The target is a TrkA-C domain-containing protein from Halobacteria, possibly a single domain of it: MKVFETQLPGVGRRYQVSFPDGGTFTIVVHNDGSRKVFWRDDPDGDSEELFTAGERDAQKLAEIFEGVFFEPVADDLDDALSGARVKWVAIPDDSPVVGQTIGDVGIRTRTGISILAIERADQIIANPTPETQLLADDVIVVVGEDDAHQELDTLLSRS

The starting binder is a nanobody: EVQLVESGGGVVQPGGSLRLSCAASGFTFSLDVMYWYRQAAGIERELIAAILSEDFPHYVDSVKGRFTISRDNSENTMYLQMNSLRAEDTGLYYCARIPGQILSRDVPADQLSWGQGTLVTVSS

The predicted pose of the binder on its target:
């Protein structure tokens, strides 16, 4: 296997990988970090574009070639991140959590929800601690996935 | 051997347009990188635009939005459409090529093949 590097003024860099059994694998790394990948079977033939990859995708492909298995994720990482939602949730007067601390209820461990802030009587308690009490009419600012929000709703409304 | 012949230069008023052509013979355009350079009097040649084998154009900031590089594979010809021309665009315009074939590490990786140039004059 031989590797050739060519500087392409104004464009980026080109790497050409020649295999002993024939065939040439070509990667053009553009200055913006995108990669175009080509294959040529016949030394006298033309190259065909296989795909284009961003830097993140190229890093994942390198891991696969090294034999690193990674867990399957959604095709779009943004879809996985966009599944987490921020909500304002009012604590009902009859909620079983009224008068308990965040730590006593175990909201994160039971639901997976993180409490970011509590709105109480026109004030914001930012980054509440496990010792912070939950009171009736509090509005908690929470983040979590849809399933976790459903579990939180159940937890808050038990009588 | 590779031969590159530029054409389409001429005299034009500011704000005018010209279309340059670069005819290439004896090679394919697949992975070749094709370039337009220009040289004003007393100045070194400067890169102005590049195109990778299909649809990967690049422009320097001074010509972005005014110039368009393109190619026609059926005629082995590259084009530079120049719009909104300015006096600063006056110069000799060269077509250049970096071959798409594998090069040995012992061969200069940035060796460009050049055309003869076509003169563009922007004057009132």
């Amino acid at each position: 296997m031989k590797v050739f590097e060519t500087q392409l003024p104004g464009v980026g860099r080109r790497y050409q990988v020649s295999f002993p059994d024939g065939g040439t694998f070509t990667i053009v790394v553009h200055n913006d970090g995108s990669r175009k990948v080509f294959w040529r079977d016949d030394p006298d033939g033309d190259s065909e574009e296989l795909f284009t990859a961003g830097e993140r995708d190229a890093q994942k492909l390198a891991e696969i070639f090294e034999g690193v298995f990674f867990e399957p994720v959604a095709d779009d990482l943004d879809d996985a991140l966009s599944g987490a939602r921020v909500k304002w949730v009012a604590i009902p007067d009859d909620s079983p959590v009224v008068g308990q601390t965040i730590g006593d209820v175990g909201i994160r461990t039971r639901t997976g929800i993180s409490i970011l802030a509590i709105e109480r009587a026109d004030q914001i308690i930012a980054n509440p601690t496990p010792e912070t009490q939950l009171l009736a009419d509090d509005v908690i600012v929470v983040v979590g996935e849809d399933d976790a929000h459903q579990e939180l709703d159940t937890l808050l409304s038990r009588s | 051997e590779v031969q590159l012949v530029e054409s389409g230069g001429g005299v034009v008023q500011p704000g005018g347009s010209l279309r340059l052509s670069c005819a290439a013979s004896g090679f394919t355009f697949s992975l070749d990188v094709m370039y337009w350079y220009r040289q004003a009097a007393g100045i070194e040649r400067e890169l102005i635009a590049a195109i990778l084998s299909e649809d990967f154009p690049h422009y320097v900031d001074s010509v972005k939005g005014r110039f368009t590089i393109s190619r026609d594979n059926s005629e082995n010809t590259m084009y530079l459409q120049m719009n909104s021309l300015r006096a600063e665009d006056t110069g000799l315009y060269y077509c250049a090529r970096i071959p798409g074939q594998i090069l040995s590490r012992d061969v200069p990786a940035d060796q460009l093949s050049w055309g003869q140039g076509t003169l563009v004059t922007v004057s009132s």

The site spans target strands bearing hydrophobic Leu8, Val11, Val28 and Phe38 alongside polar Arg14, Gln16, His30 and Lys36, with loops around Pro9 and Asp46. Numbering is sequential along each chain, not by an antibody scheme. None of these binders has been made or assayed, so all structures and outcomes are predictions.

## Step 1: S104G, D106E

What do S104G and D106E do in the binder's CDR3?

Predicted affinity increases, and both mutations are carried forward. Neither position holds a steady contact before or after. Binder Phe29 gains packing against target Gly45, but the contacts offer no direct explanation.

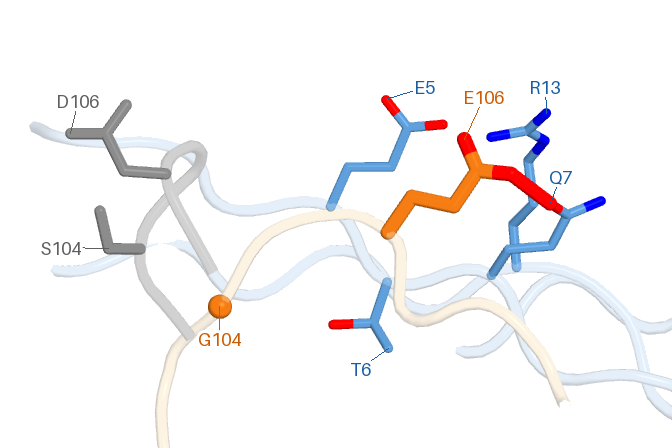
S104G and D106E near target Thr6 and Gln7, with old side chains gray, new ones orange and target residues blue. Each close-up shows one of several predicted models, with close polar atoms joined by dashes; the text goes by what most predictions agree on, which may be fewer bonds.

## Step 2: F56Y, I98N, P99A, L103M

How does F56Y in CDR2 fare with I98N, P99A and L103M in CDR3?

The variant is far inferior by the score and is dropped, with no reliable pose. Previously, binder Phe56 lies against target His30, Lys36 and Thr52, while binder Ile98, Pro99 and Leu103 meet target Leu8, Arg14 and Phe4, respectively. Polar asparagine may suit that leucine poorly, though no mutation is isolated.

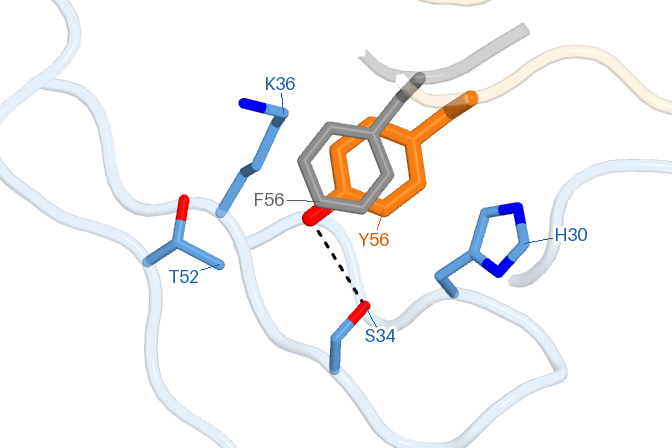
F56Y beside target His30, Lys36 and Thr52.

## Step 3: V33I, Y35N

What follows from V33I and Y35N in CDR1?

Predicted affinity decreases sharply, and the pair is discarded. Binder Val33 rests on target Leu8, and binder Tyr35 packs against target Pro9 and hydrogen-bonds to its backbone. The variant cannot be placed confidently; isoleucine may crowd the site, or asparagine may fall short of the loop.

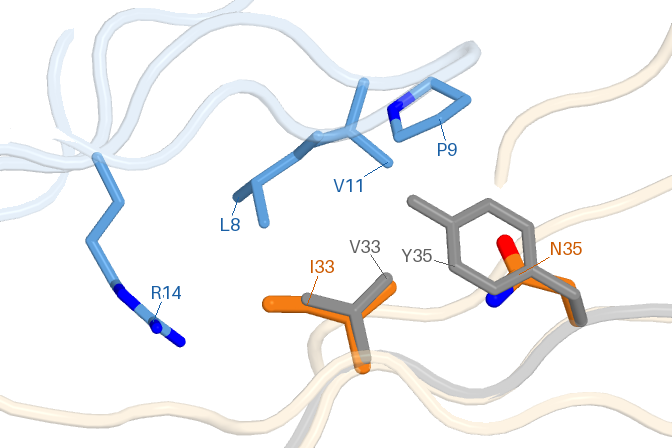
V33I and Y35N overlaid on the earlier pose, by target Leu8 and Pro9.

## Step 4: F29S, F56L, G104S, R105S

What happens when F29S, F56L, G104S and R105S alter all three CDRs?

Predicted affinity is about level, so the best design so far stands. Binder position 29 trades packing against target Gly45 and Asp46 for a hydrogen bond to the aspartate. Binder Leu56 keeps target His30 and Lys36 but loses Thr52, and binder Leu31 loses its backbone bond to target Arg14. Both CDR3 positions remain without steady contacts.

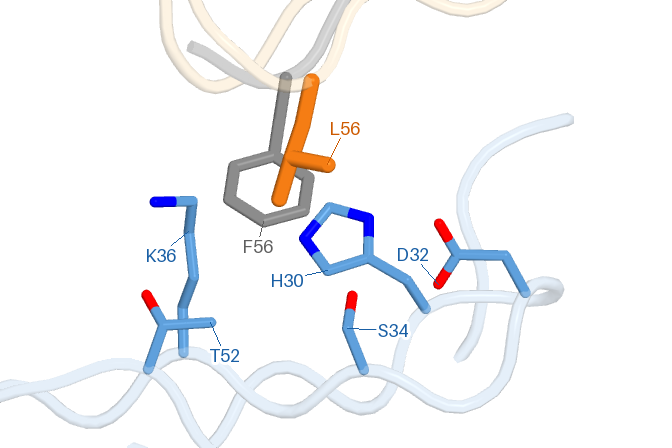
F56L with target His30, Lys36 and Thr52.

## Step 5: F29S, F56S, Q101F, L103I

Where do F29S, F56S, Q101F and L103I leave the design?

It is comparable by the score, and nothing is kept. Binder Ser29 and Ser56 hydrogen-bond to target Asp46 and His30, respectively. Binder position 101 swaps a bond to the target's Pro43 backbone for packing against its Arg40. Binder position 103 loses target Phe4, and binder His58 its bond to target Gly10, so gains and losses may cancel.

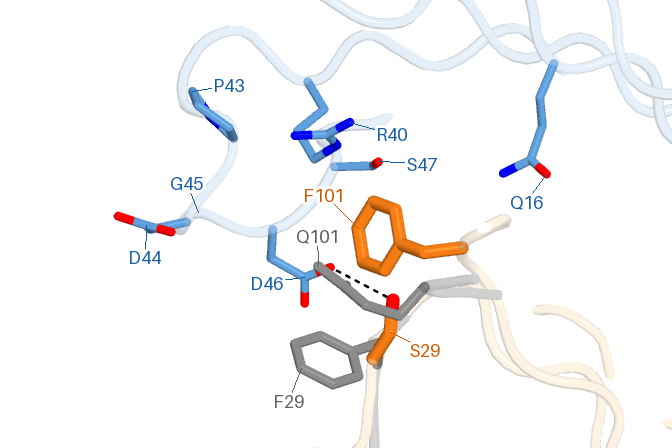
Q101F and F29S near target Arg40, Pro43 and Asp46.

## Step 6: Y35D, D55S, I98L, I102L

What is the effect of Y35D, D55S, I98L and I102L?

Predicted affinity decreases greatly, no dependable pose emerges, and the set is dropped. Removing binder Asp55 should ease repulsion from target Glu49, and binder Ile102 only grazes target Gln16. Losing the ring on target Pro9 or reshaping the contact with target Leu8 seems a likelier cost.

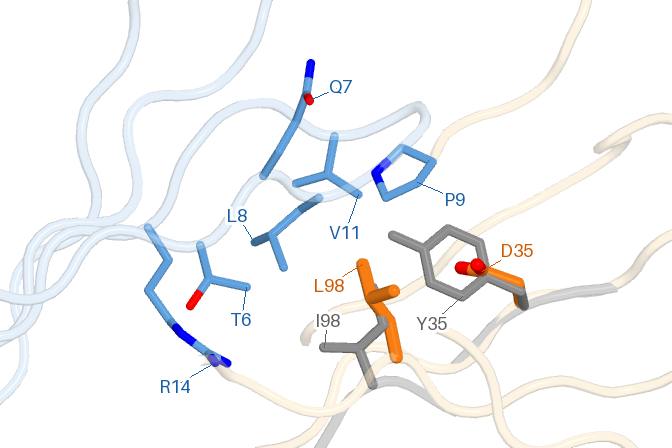
I98L and Y35D overlaid on the earlier pose, by target Leu8 and Pro9.

## Step 7: F56S

What does F56S do alone?

It is superior by the score and joins the best design so far. Packing against target His30, Lys36 and Thr52 gives way to a hydrogen bond with that histidine, although binder His58 loses its bond to target Gly10. A small hydroxyl may suit this polar patch, a benefit perhaps offset by the other mutations in step 5.

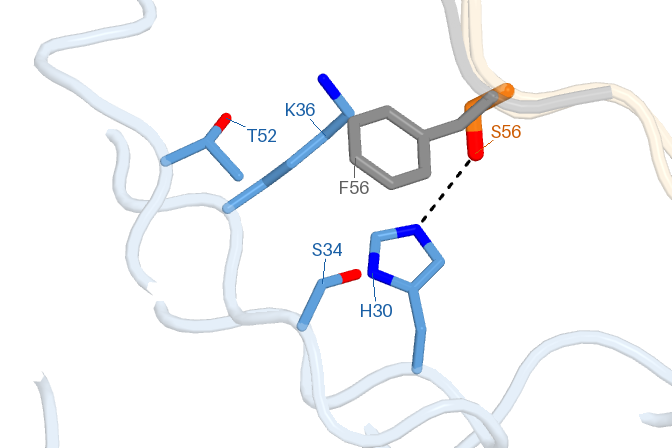
F56S beside target His30 and Lys36.

## Step 8: Y35I

How does CDR1 respond to Y35I?

Predicted affinity decreases, so tyrosine stays. Isoleucine only brushes target Pro9 and has no hydroxyl to bond with its backbone. New contacts from binder Leu52 to target Phe38 and binder His58 to target Gly10 do not make up the difference. Losing this tyrosine probably contributes to steps 3 and 6 too.

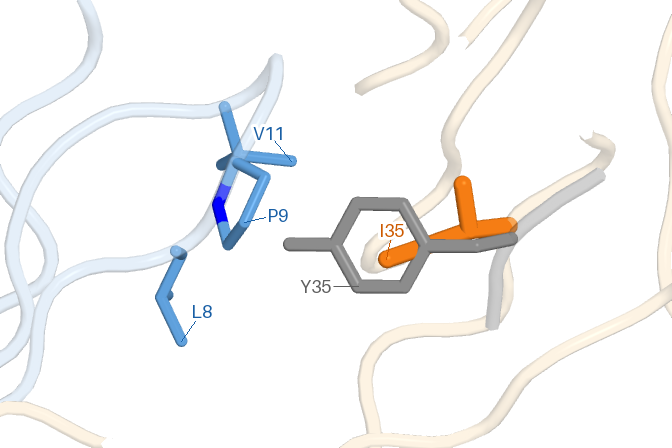
Y35I with target Leu8, Pro9 and Val11.

## Step 9: V107E

What comes of adding a charge to CDR3 with V107E?

Predicted affinity is essentially unchanged, and the mutation is not kept. Valine scarcely reaches target Thr6 and glutamate has no steady partner, suggesting a peripheral position.

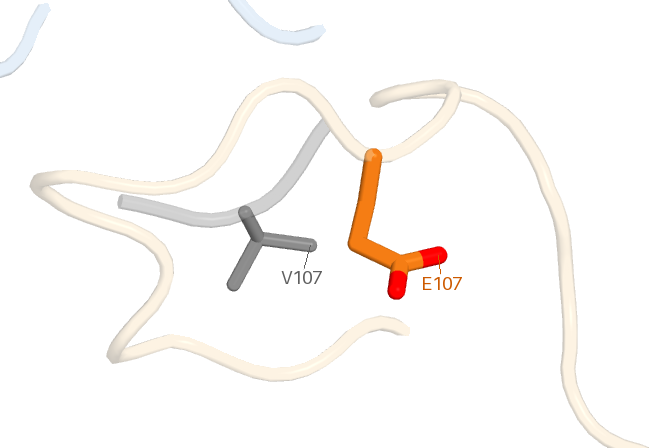
V107E, with no target residue close enough to draw.

## Step 10: L31F, A50I

How do L31F in CDR1 and A50I in CDR2 compare?

The pair is far inferior by the score and is set aside, its pose uncertain. Binder Leu31 nestles against target Thr26, Phe38 and Ser47, its backbone bonded to target Arg14. Binder Ala50 lightly touches target Pro9 and Val11. Either larger side chain could overfill its space.

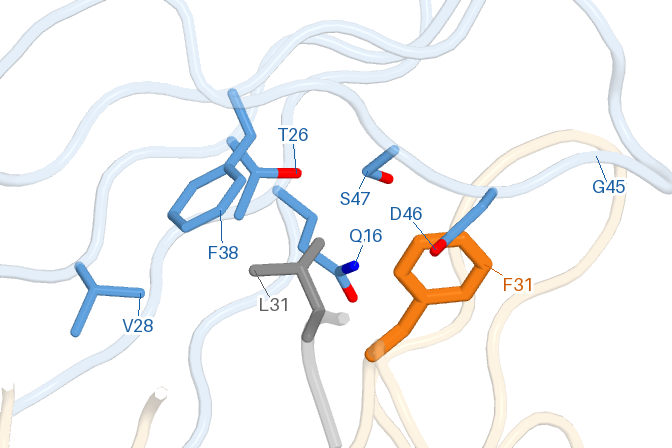
L31F overlaid on the earlier pose, among target Thr26, Phe38 and Ser47.

## Step 11: A50R, S53R, A109V, D110A

What about A50R and S53R in CDR2 with A109V and D110A in CDR3?

Predicted affinity decreases steeply, and none is retained. The original residues make only glancing contacts: binder Ala50 with target Pro9 and Val11, binder Ser53 with target Lys36, and the CDR3 pair around target Thr6. Without a reliable pose, crowding by arginine is only a possibility.

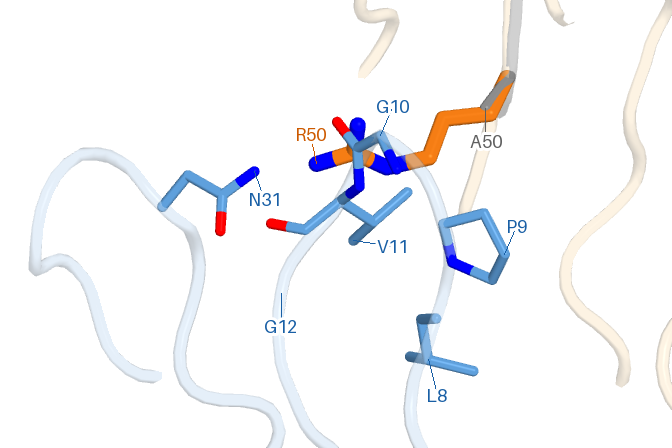
A50R overlaid on the earlier pose, near target Pro9 and Val11.

## Step 12: S30T, L52Y, G104V, E106D

What results from S30T, L52Y, G104V and E106D, spread across the CDRs?

Predicted affinity increases, and all four are carried forward. Where binder Leu52 meets only target Val28, tyrosine also reaches target Val11, His30, Lys36 and Phe38. It hydrogen-bonds to the histidine, while binder Ser56 stops doing so. Binder Thr30 keeps serine's bonds to target Asp46 and adds packing against target Phe38. Binder Val104 skims target Lys2, and position 106 stays free. The tyrosine's broad reach plausibly helps, but its share is not isolated.

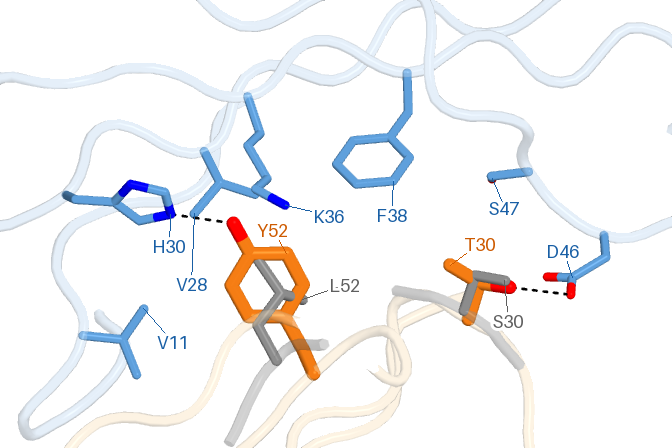
L52Y and S30T with target Val28, His30, Phe38 and Asp46.

## Step 13: L31Q, D55Y, I102H, R105Y

How does the binder take L31Q, D55Y, I102H and R105Y?

By the score it is far inferior, so the set is dropped; no trustworthy pose is found. Beforehand, binder Asp55 sits near target Glu49, binder Ile102 makes faint contacts and binder Arg105 has no steady one. Only binder Leu31 is well packed, so putting a polar amide against target Phe38 is a reasonable suspect.

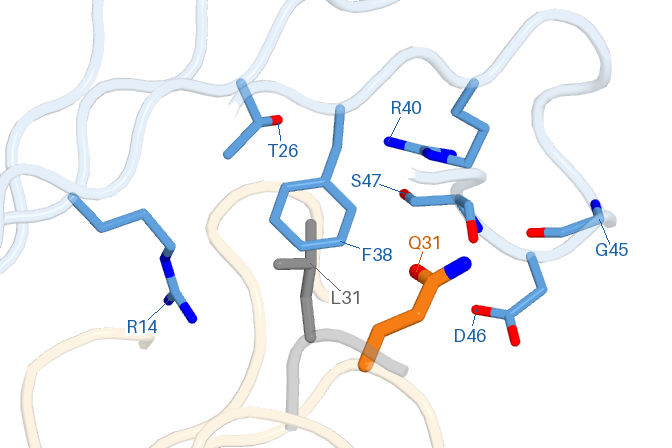
L31Q overlaid on the earlier pose, near target Arg14, Thr26 and Phe38.

## Step 14: D55Q, H58N, P99Y, I102Y

What do D55Q and H58N in CDR2 do alongside P99Y and I102Y in CDR3?

Predicted affinity decreases markedly, and the variant, lacking a clear pose, is discarded. Binder His58 leans on target Val11 and His30, and binder Pro99 bonds through its backbone to target Arg14. Lost histidine packing or a CDR3 reshaped by tyrosines may outweigh any charge relief near target Glu49.

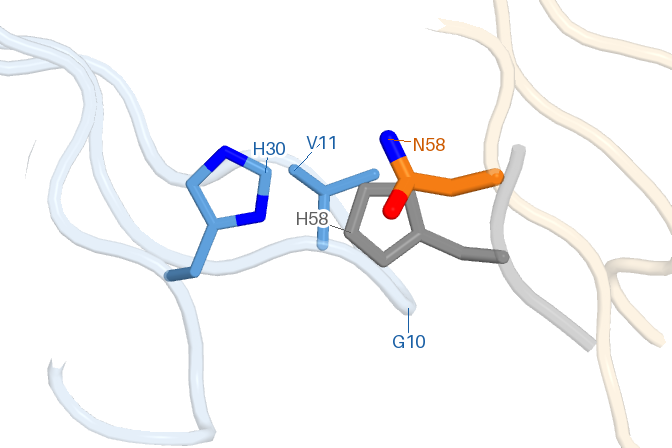
H58N beside target Gly10, Val11 and His30.

## Step 15: L103S

What does L103S change in CDR3?

Predicted affinity holds about steady, and leucine is retained. Neither side chain has a lasting target contact here, which may explain the tolerance, although binder Ile102 gains packing against target Gln16.

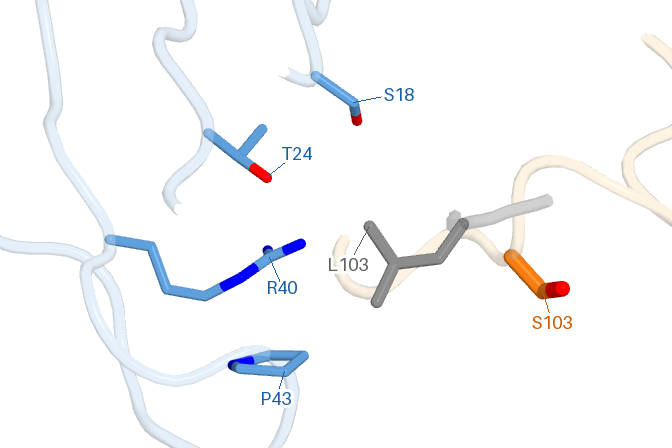
L103S near target Ser18, Thr24, Arg40 and Pro43.

## What the target favors

The best design overall comes from step 12: EVQLVESGGGVVQPGGSLRLSCAASGFTFTLDVMYWYRQAAGIERELIAAIYSEDSPHYVDSVKGRFTISRDNSENTMYLQMNSLRAEDTGLYYCARIPGQILVRDVPADQLSWGQGTLVTVSS

It differs from the start by S30T, L52Y, F56S and S104V and is far superior by the score, with a moderately confident predicted interface.

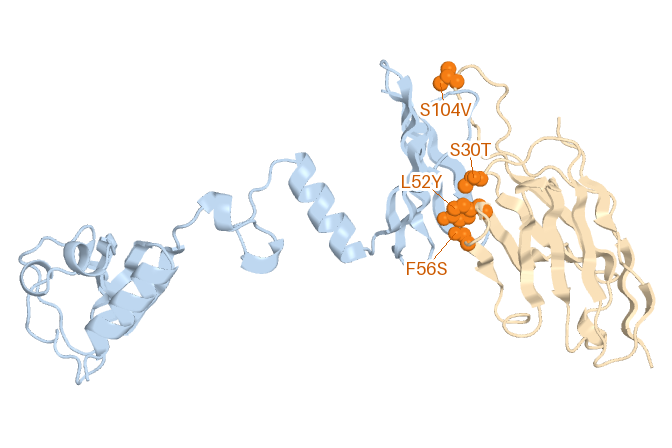
The final complex, with target pale blue, binder pale orange and side chains differing from the start as orange spheres.

The predictions favor tyrosine at binder position 35, offering target Pro9 both a ring and a hydrogen bond, and serine over phenylalanine at position 56. Single mutations support both choices.

Less directly, they favor binder Tyr52 across the target's Val28, His30 and Phe38, binder Thr30 bonding to target Asp46, and binder Leu31 against target Thr26 and Phe38. The binder's aliphatic Val33 and Ile98 cover target Leu8, and its His58 rests on target Val11 and His30. The backbone of binder Pro99 and Gly100 bonds to target Arg14 and Gln16, and binder Gln101 to target Arg40 and Gly45.

The predictions disfavor replacing binder Tyr35, as well as combinations that add bulk at binder positions 31, 50 or 99 or polarity at 31 or 98. Binder positions 103 and 107 appear more forgiving.